Substitutions in an antibody Fv directed at acylphosphatase

The target is acylphosphatase from Bacillales, with the sequence: MNKRHHLIVEGKVQGVGFRYFTQEQAQHYGLAGWVRNLPDGTVELEAEGDDQQFDAFLEAIKTKNRFAKVEHIQHQIRDARNEEEGFTVKH

The starting Fv, numbered sequentially along each chain, is: VH: EVQLVQSGAEVKKPGESLKISCKGSGYTSIDVFIGWVRQMPGKGLEWMGIIFLNDLDTRYSPSFQGQVTISADKSITTAYLQWSSLKASDTAMYYCARISGELGAPEPLLWGQGTLVTVSS VL: DIVMTQTPLSSPVTLGQPASISCRSSQSLLNSNGIYGLSWLQQRPGQPPRLLIYEATNRASGVPDRFSGSGAGTDFTLKISRVEAEDVGVYYCMQDLLMLFTFGGGTKVEIK

Predicted starting complex, target first:
Amino acid sequence: MNKRHHLIVEGKVQGVGFRYFTQEQAQHYGLAGWVRNLPDGTVELEAEGDDQQFDAFLEAIKTKNRFAKVEHIQHQIRDARNEEEGFTVKH
Amino acid sequence: EVQLVQSGAEVKKPGESLKISCKGSGYTSIDVFIGWVRQMPGKGLEWMGIIFLNDLDTRYSPSFQGQVTISADKSITTAYLQWSSLKASDTAMYYCARISGELGAPEPLLWGQGTLVTVSS
Amino acid sequence: DIVMTQTPLSSPVTLGQPASISCRSSQSLLNSNGIYGLSWLQQRPGQPPRLLIYEATNRASGVPDRFSGSGAGTDFTLKISRVEAEDVGVYYCMQDLLMLFTFGGGTKVEIK
Repeated sequence: MNKRHHLIVEGKVQGVGFRYFTQEQAQHYGLAGWVRNLPDGTVELEAEGDDQQFDAFLEAIKTKNRFAKVEHIQHQIRDARNEEEGFTVKH
Repeated sequence: EVQLVQSGAEVKKPGESLKISCKGSGYTSIDVFIGWVRQMPGKGLEWMGIIFLNDLDTRYSPSFQGQVTISADKSITTAYLQWSSLKASDTAMYYCARISGELGAPEPLLWGQGTLVTVSS
Repeated sequence: DIVMTQTPLSSPVTLGQPASISCRSSQSLLNSNGIYGLSWLQQRPGQPPRLLIYEATNRASGVPDRFSGSGAGTDFTLKISRVEAEDVGVYYCMQDLLMLFTFGGGTKVEIK
């Protein structure tokens, strides 16, 4: 069952390649959506896809970026859009 | 197989400009940092700075800030190190390094062969 | 900057005997995932540096098992169990916890 996840990622997450790492992980796990930096130093993303794939993706972005430090994630479930074929970095 | 190939040795005079290159061959992932390292004759290794190829975000070690320019052309997977006005004290071996941003990557650090820069009258 | 202090400066070793190199950092190299951002490099005469050990203990691809890394916190050790002629060179520790890396001063290993 596809769900859409909205995340605000807090910590040392800008200027460390986190958005592009997130895109790579989303593509690996077959998730659609997007990621962007916010002016307050956080990273915002939406990821849509299979629950098991999202759980693996979430663990990877929390733990596998060498230079990032993820301290907290605000997480909301939203209705699936089924509008995206891939995962993009927004500006 | 991923390799880093640097441009050839340079012999220059003080005051001249120079741009040396570091080209990745093979597949380059989107999570790639290229660092530049100086080794003065008979001395140790010094990090000069790092560039992220995907967005060209660049960071310099404090002693090199304002002394060199690090840049890249991601379309050809190439990073550059550039001086606007060389000094004799810039005589050194310069290495590039590919740095993985992923924990547990099988090759977290890969070195180029080096570019010797000689600056003398 | 994280300062890396390396000892000894020079390590003359009889062929076939062990060598041990120490590295101390000015602050803990432990990251948020419980992994140490500490690497060991070898630079043979006239060659570029080569990664030997990453994450304090992991041998890089193609590195013989006579090389081992250990340590925790701020204190790290590279050991060569039986020095061979090809092991001559300068060895560097390097912190790679923070993006702008820093090197130790180097240890010259030579056969006496």

All structures and binding outcomes described here are computed predictions, not measurements.

Owing to the substitution of heavy-chain Phe33 to Val, the modelled complex weakens. In CDR-H1, the phenylalanine lies against target Val16 and Phe67. The variant cannot be placed reliably on the target, but valine is probably too short to cover this hydrophobic pair.

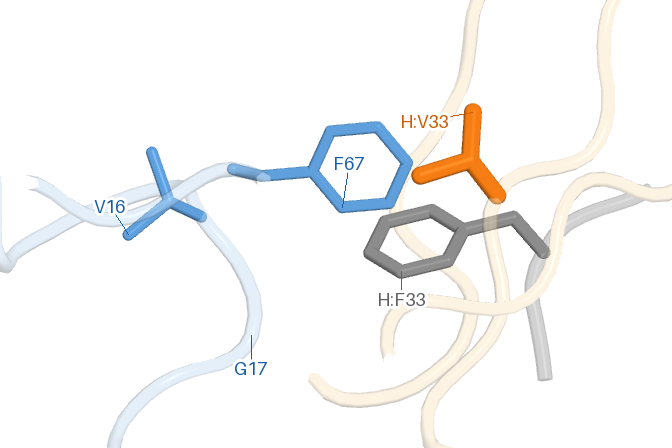
Heavy-chain Phe33 to Val, with the old side chain in gray, the new one in orange, and target Val16, Gly17 and Phe67 in blue. The close-ups each come from a single predicted structure, whose polar contacts are dashed; the text goes by what most predictions agree on, which may be fewer bonds.

Combining heavy-chain Phe52 to Ser, Asn54 to Leu and Pro108 to Glu makes predicted binding weaker. Beforehand, Phe52 and Asn54 of CDR-H2 meet target Tyr20, Phe52 also covers target Gly17, and Pro108 of CDR-H3 grazes target Arg66. No dependable binding geometry emerges. Loss of the aromatic ring is a plausible cause, though it is not isolated.

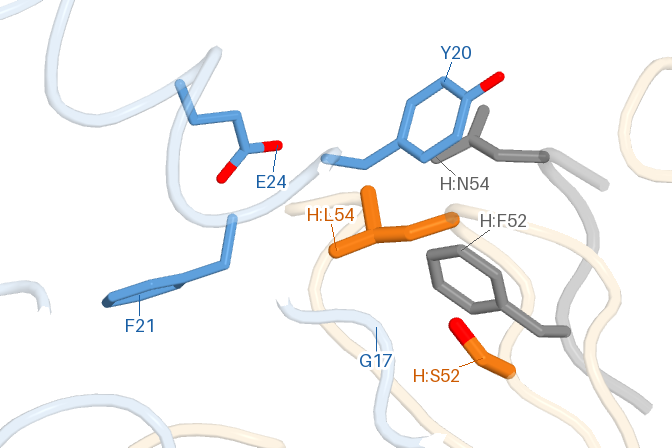
Heavy-chain Phe52 to Ser and Asn54 to Leu, with target Gly17, Tyr20, Phe21 and Glu24.

With heavy-chain Asp55 to Pro and Arg59 to Lys, plus light-chain Asp96 to Arg, the computed grip on the target loosens greatly. Originally, heavy-chain Asp55 and light-chain Asp96 form salt bridges with target Arg19 and Arg66, respectively, and heavy-chain Arg59 hydrogen-bonds to the backbone of target Gly15. The new arrangement is uncertain, but both acidic partners are gone, and light-chain Arg96 may repel target Arg66.

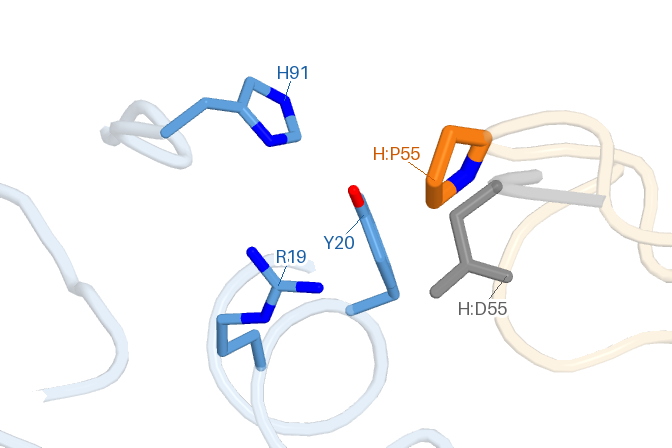
Heavy-chain Asp55 to Pro, with target Arg19, Tyr20 and His91.

Given heavy-chain Asp55 to Trp alone, the variant is expected to fall short of the starting design in binding. The aspartate pairs with target Arg19 and rests on target Tyr20. Although the new contacts are unresolved, the result suggests that a large ring cannot replace the charge pair.

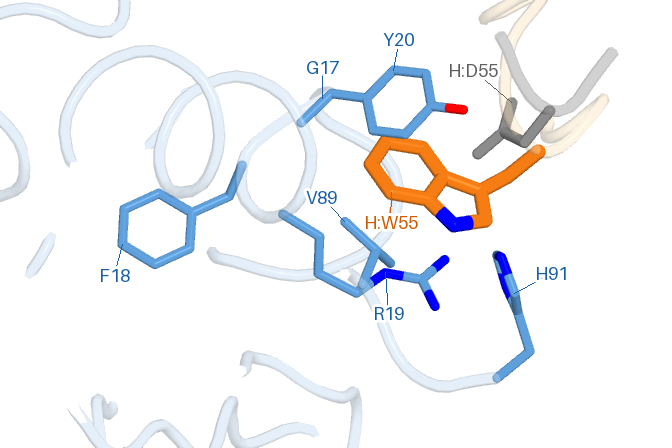
Heavy-chain Asp55 to Trp, with target residues including Arg19 and Tyr20.

Heavy-chain Asn54 to Gly, compared with the starting design, is predicted to enhance affinity. Most of this position's contact with target Tyr20 disappears, while heavy-chain Asp31 gains contact with target Phe21. Removing a polar amide from beside the tyrosine may let the loops settle more favorably. The substitution is carried forward.

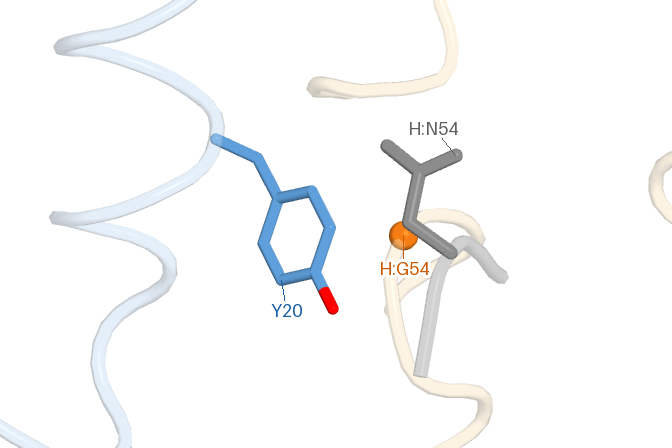
Heavy-chain Asn54 to Gly, beside target Tyr20.

Owing to light-chain Met99 to Pro, the predicted complex weakens. This CDR-L3 methionine spans target Val16 and Phe67, whereas proline reaches only Phe67. Light-chain Leu98 gains contact with target Lys12, but the heavy chain loses contacts with target Tyr20, Phe21 and Glu24, suggesting a shift across the interface.

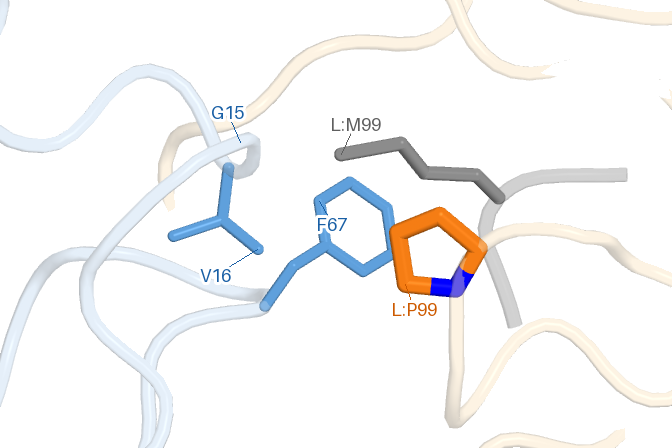
Light-chain Met99 to Pro, with target Gly15, Val16 and Phe67.

Light-chain Leu98 to Glu makes computed binding stronger. Both side chains only brush target Phe67, so the contacts do not explain the gain. Glu98 joins heavy-chain Gly54 in the best design so far.

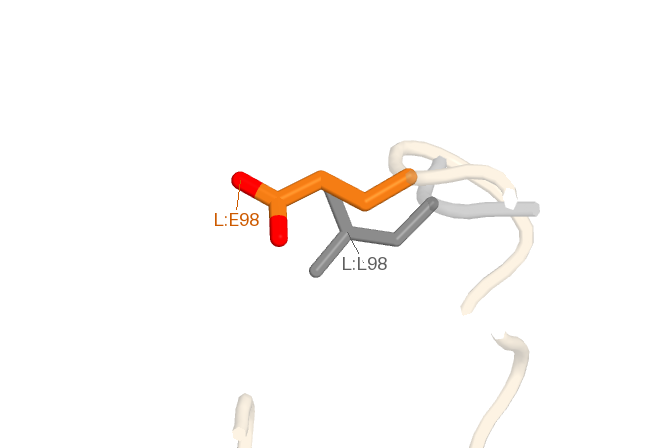
Light-chain Leu98 to Glu, with no target residue near enough to be drawn.

With heavy-chain Asp31 to Asn and Ser100 to Tyr, plus light-chain Phe101 to Leu, the modelled grip tightens. Heavy-chain Asp31 sits close to the like charge of target Glu24. Asparagine hydrogen-bonds to that glutamate, presumably without the repulsion, though it gives up packing against target Phe21 and Glu24. Heavy-chain position 100 keeps its backbone hydrogen bond to target Arg66, and light-chain position 101 stays against target Phe67. All three substitutions are retained, and this variant alone cannot apportion the credit.

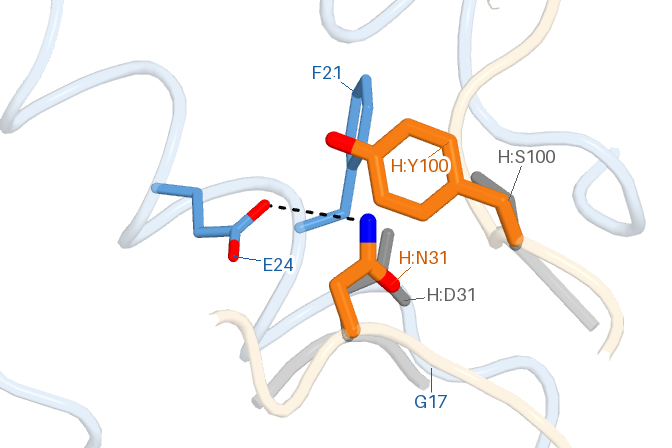
Heavy-chain Asp31 to Asn and Ser100 to Tyr, with target Gly17, Phe21 and Glu24.

Given heavy-chain Phe52 to Thr and Ile99 to His, plus light-chain Met99 to Phe, the variant is expected to bind less well than the best design so far. The three positions lose contact with target Tyr20, Phe67 and Val16, respectively. New contacts, including a hydrogen bond from heavy-chain Asp55 to the backbone of target Phe18, apparently fail to offset the lost nonpolar packing.

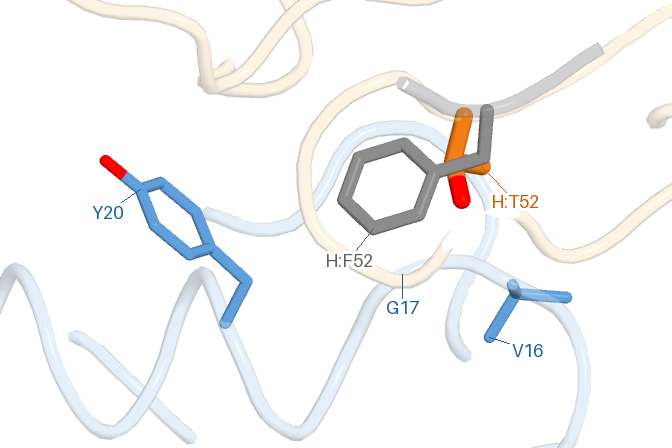
Heavy-chain Phe52 to Thr, with target Val16, Gly17 and Tyr20.

Light-chain Met99 to Tyr, compared with the best design so far, is predicted to reduce affinity sharply. Like proline and phenylalanine, tyrosine keeps target Phe67 but loses target Val16. A flexible aliphatic chain seems to fit across the pair better than a ring does.

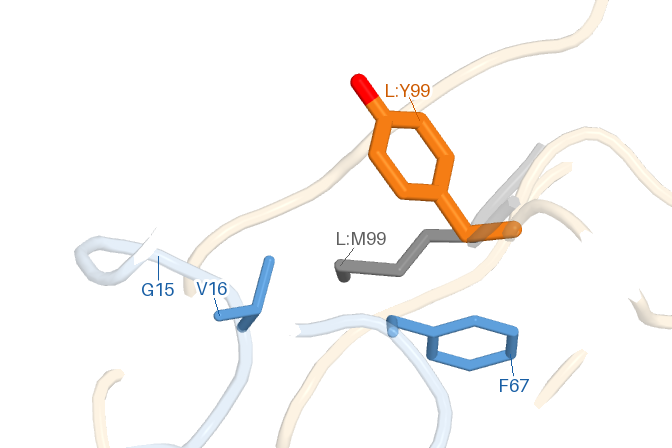
Light-chain Met99 to Tyr, with target Gly15, Val16 and Phe67.

After heavy-chain Gly54 to Val, the modelled complex stays about as stable as before. Valine restores packing against target Tyr20, and heavy-chain Ile50 now meets target Phe67, without net benefit. The earlier gain at position 54 may therefore reflect removal of asparagine more than any need for glycine. Gly54 is kept.

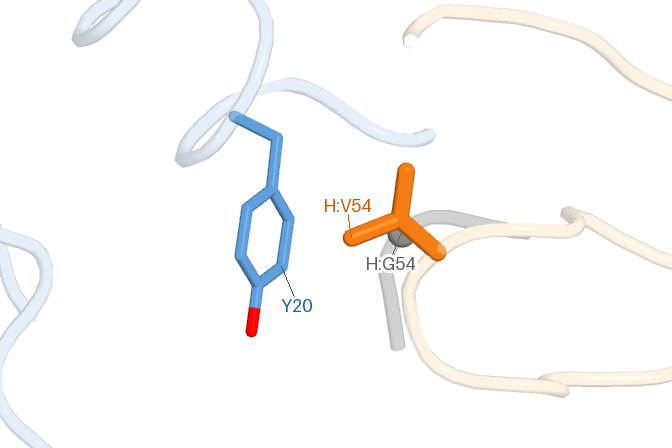
Heavy-chain Gly54 to Val, beside target Tyr20.

Light-chain Leu101 to Phe makes predicted binding weaker. Either residue contacts target Phe67, but with phenylalanine, heavy-chain Ile99 no longer lies against target Arg66. This reversion isolates a contribution from leucine, whose smaller size may leave room for neighboring side chains to pack.

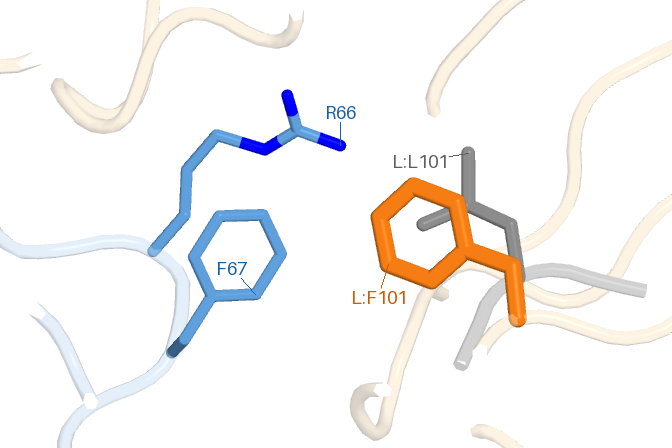
Light-chain Leu101 to Phe, with target Arg66 and Phe67.

The computed grip of the heavy-chain Leu103 to Glu variant loosens greatly. In CDR-H3, the leucine lies along target Lys64, Asn65 and Arg66. Glutamate keeps only the backbone hydrogen bond with Lys64. Heavy-chain Asn31 also loses its bond to target Glu24, and light-chain Leu101 parts from target Phe67. Despite the basic residues nearby, this site appears to favor nonpolar packing over an opposite charge.

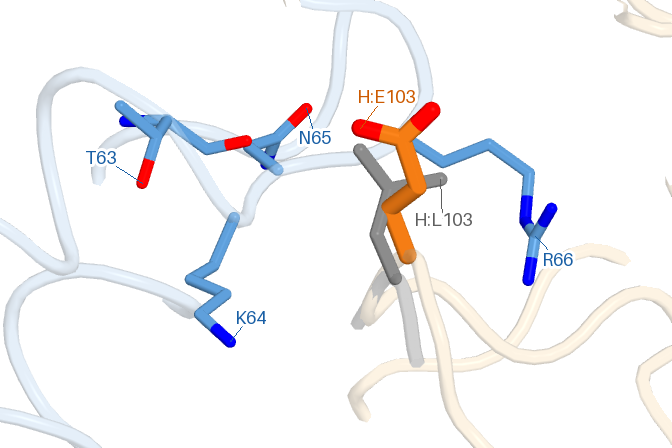
Heavy-chain Leu103 to Glu, with target Thr63, Lys64, Asn65 and Arg66.

Given heavy-chain Gly101 to Asp, binding is expected to fall short of the best design so far. The backbone hydrogen bond with target Arg66 persists, the aspartate reaches target Phe21, and the backbone of light-chain Leu97 gains a bond to target Lys69. These contacts do not account for the decline, which might reflect a partly buried charge or a strained loop.

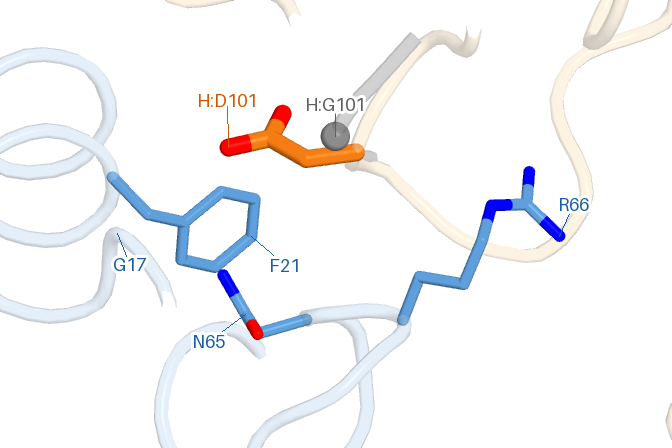
Heavy-chain Gly101 to Asp, with target Gly17, Phe21, Asn65 and Arg66.

Heavy-chain Asn31 to Trp, Asp55 to Ile and Pro108 to Leu together are predicted to reduce affinity far below that of the best design so far. The variant has no trustworthy placement on the target. Isoleucine cannot form the salt bridge with target Arg19, and tryptophan may disrupt the hydrogen bond to target Glu24, but the individual effects are not separated.

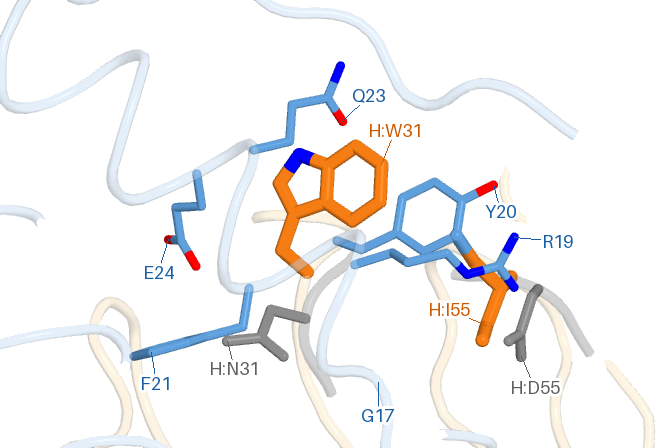
Heavy-chain Asn31 to Trp and Asp55 to Ile, with target residues including Arg19, Tyr20 and Glu24.

After heavy-chain Tyr100 to Ile, the predicted complex holds about as well as before. Both residues bond to target Arg66 through their backbone, as serine did, which probably explains the tolerance. Tyr100 is kept.

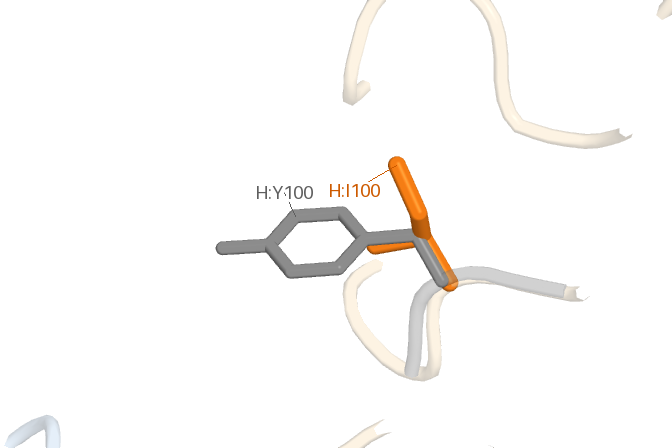
Heavy-chain Tyr100 to Ile, with no target residue near enough to be drawn.

Combining heavy-chain Leu103 to Pro and Pro108 to Asn with light-chain Met99 to Leu makes modelled binding much weaker. Heavy-chain Pro103 still touches target Lys64 and Arg66, but loses target Asn65 and the backbone hydrogen bond with Lys64. Heavy-chain Asn108 remains peripheral, and light-chain Leu99 keeps both methionine contacts. Elsewhere, light-chain Glu98 gains a salt bridge with target Lys12, while light-chain Asn33 and Leu101 part from target Thr63 and Phe67. Proline, which lacks an amide hydrogen, is the likeliest cause, although it is not tested alone.

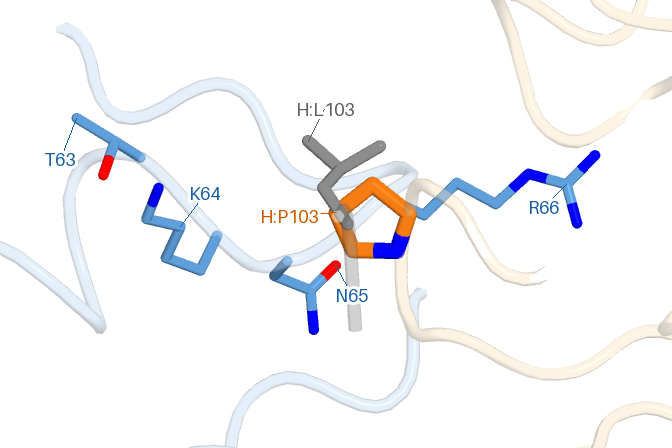
Heavy-chain Leu103 to Pro, with target Thr63, Lys64, Asn65 and Arg66.

The predicted grip of the heavy-chain Glu102 to Leu variant neither tightens nor loosens appreciably. Leucine preserves the packing against target Phe21 and the backbone hydrogen bond to target Arg66. It also removes a like charge near target Glu24, so that repulsion seems to cost little here. Glu102 is kept.

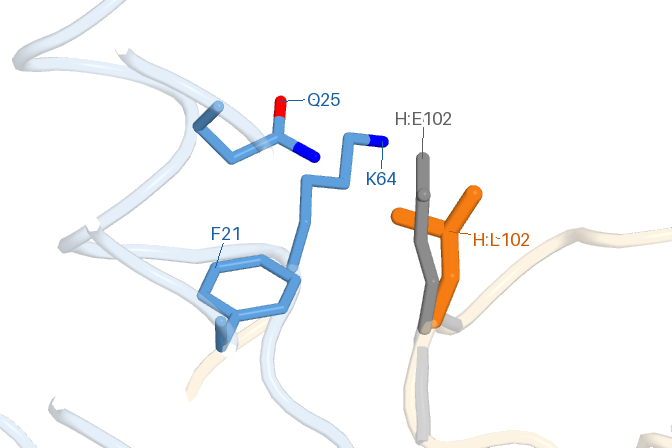
Heavy-chain Glu102 to Leu, with target Phe21, Gln25 and Lys64.

The best design overall carries heavy-chain Asp31 to Asn, Asn54 to Gly and Ser100 to Tyr, with light-chain Leu98 to Glu and Phe101 to Leu. It is predicted to bind far better than the starting design, and its interface is modelled with confidence.

Its sequence is: VH: EVQLVQSGAEVKKPGESLKISCKGSGYTSINVFIGWVRQMPGKGLEWMGIIFLGDLDTRYSPSFQGQVTISADKSITTAYLQWSSLKASDTAMYYCARIYGELGAPEPLLWGQGTLVTVSS VL: DIVMTQTPLSSPVTLGQPASISCRSSQSLLNSNGIYGLSWLQQRPGQPPRLLIYEATNRASGVPDRFSGSGAGTDFTLKISRVEAEDVGVYYCMQDLEMLLTFGGGTKVEIK

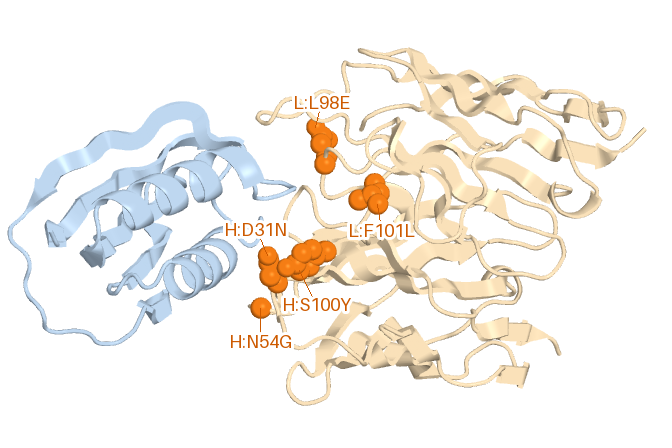
The whole final complex, with the target in pale blue, the binder in pale orange and the side chains that differ from the start as orange spheres.

The predictions favor a binder that surrounds target Val16 and Phe67 with well-fitted nonpolar side chains: heavy-chain Phe33 and Ile99, and light-chain Met99 and Leu101. Heavy-chain Phe52 covers target Gly17 and Tyr20, while heavy-chain Asp55 and light-chain Asp96 supply acidic partners for target Arg19 and Arg66. The evidence for heavy-chain Phe52 and Ile99 and light-chain Asp96 comes only from combined substitutions. CDR-H3 holds target Lys64 and Arg66 through its backbone, with glycine preferred at heavy-chain position 101 and leucine at 103. A neutral hydrogen-bonding residue at heavy-chain position 31 appears to suit target Glu24, and glutamate is favored over leucine at light-chain position 98 for reasons that remain unclear. Heavy-chain position 54 accepts glycine or valine, and positions 100 and 102 tolerate the aliphatic replacements tried.

The predictions disfavor rings at light-chain positions 99 and 101. In the heavy chain, they argue against shrinking Phe33, giving up the charge of Asp55, placing an acid at position 101 or 103 and, less certainly, introducing proline at 103.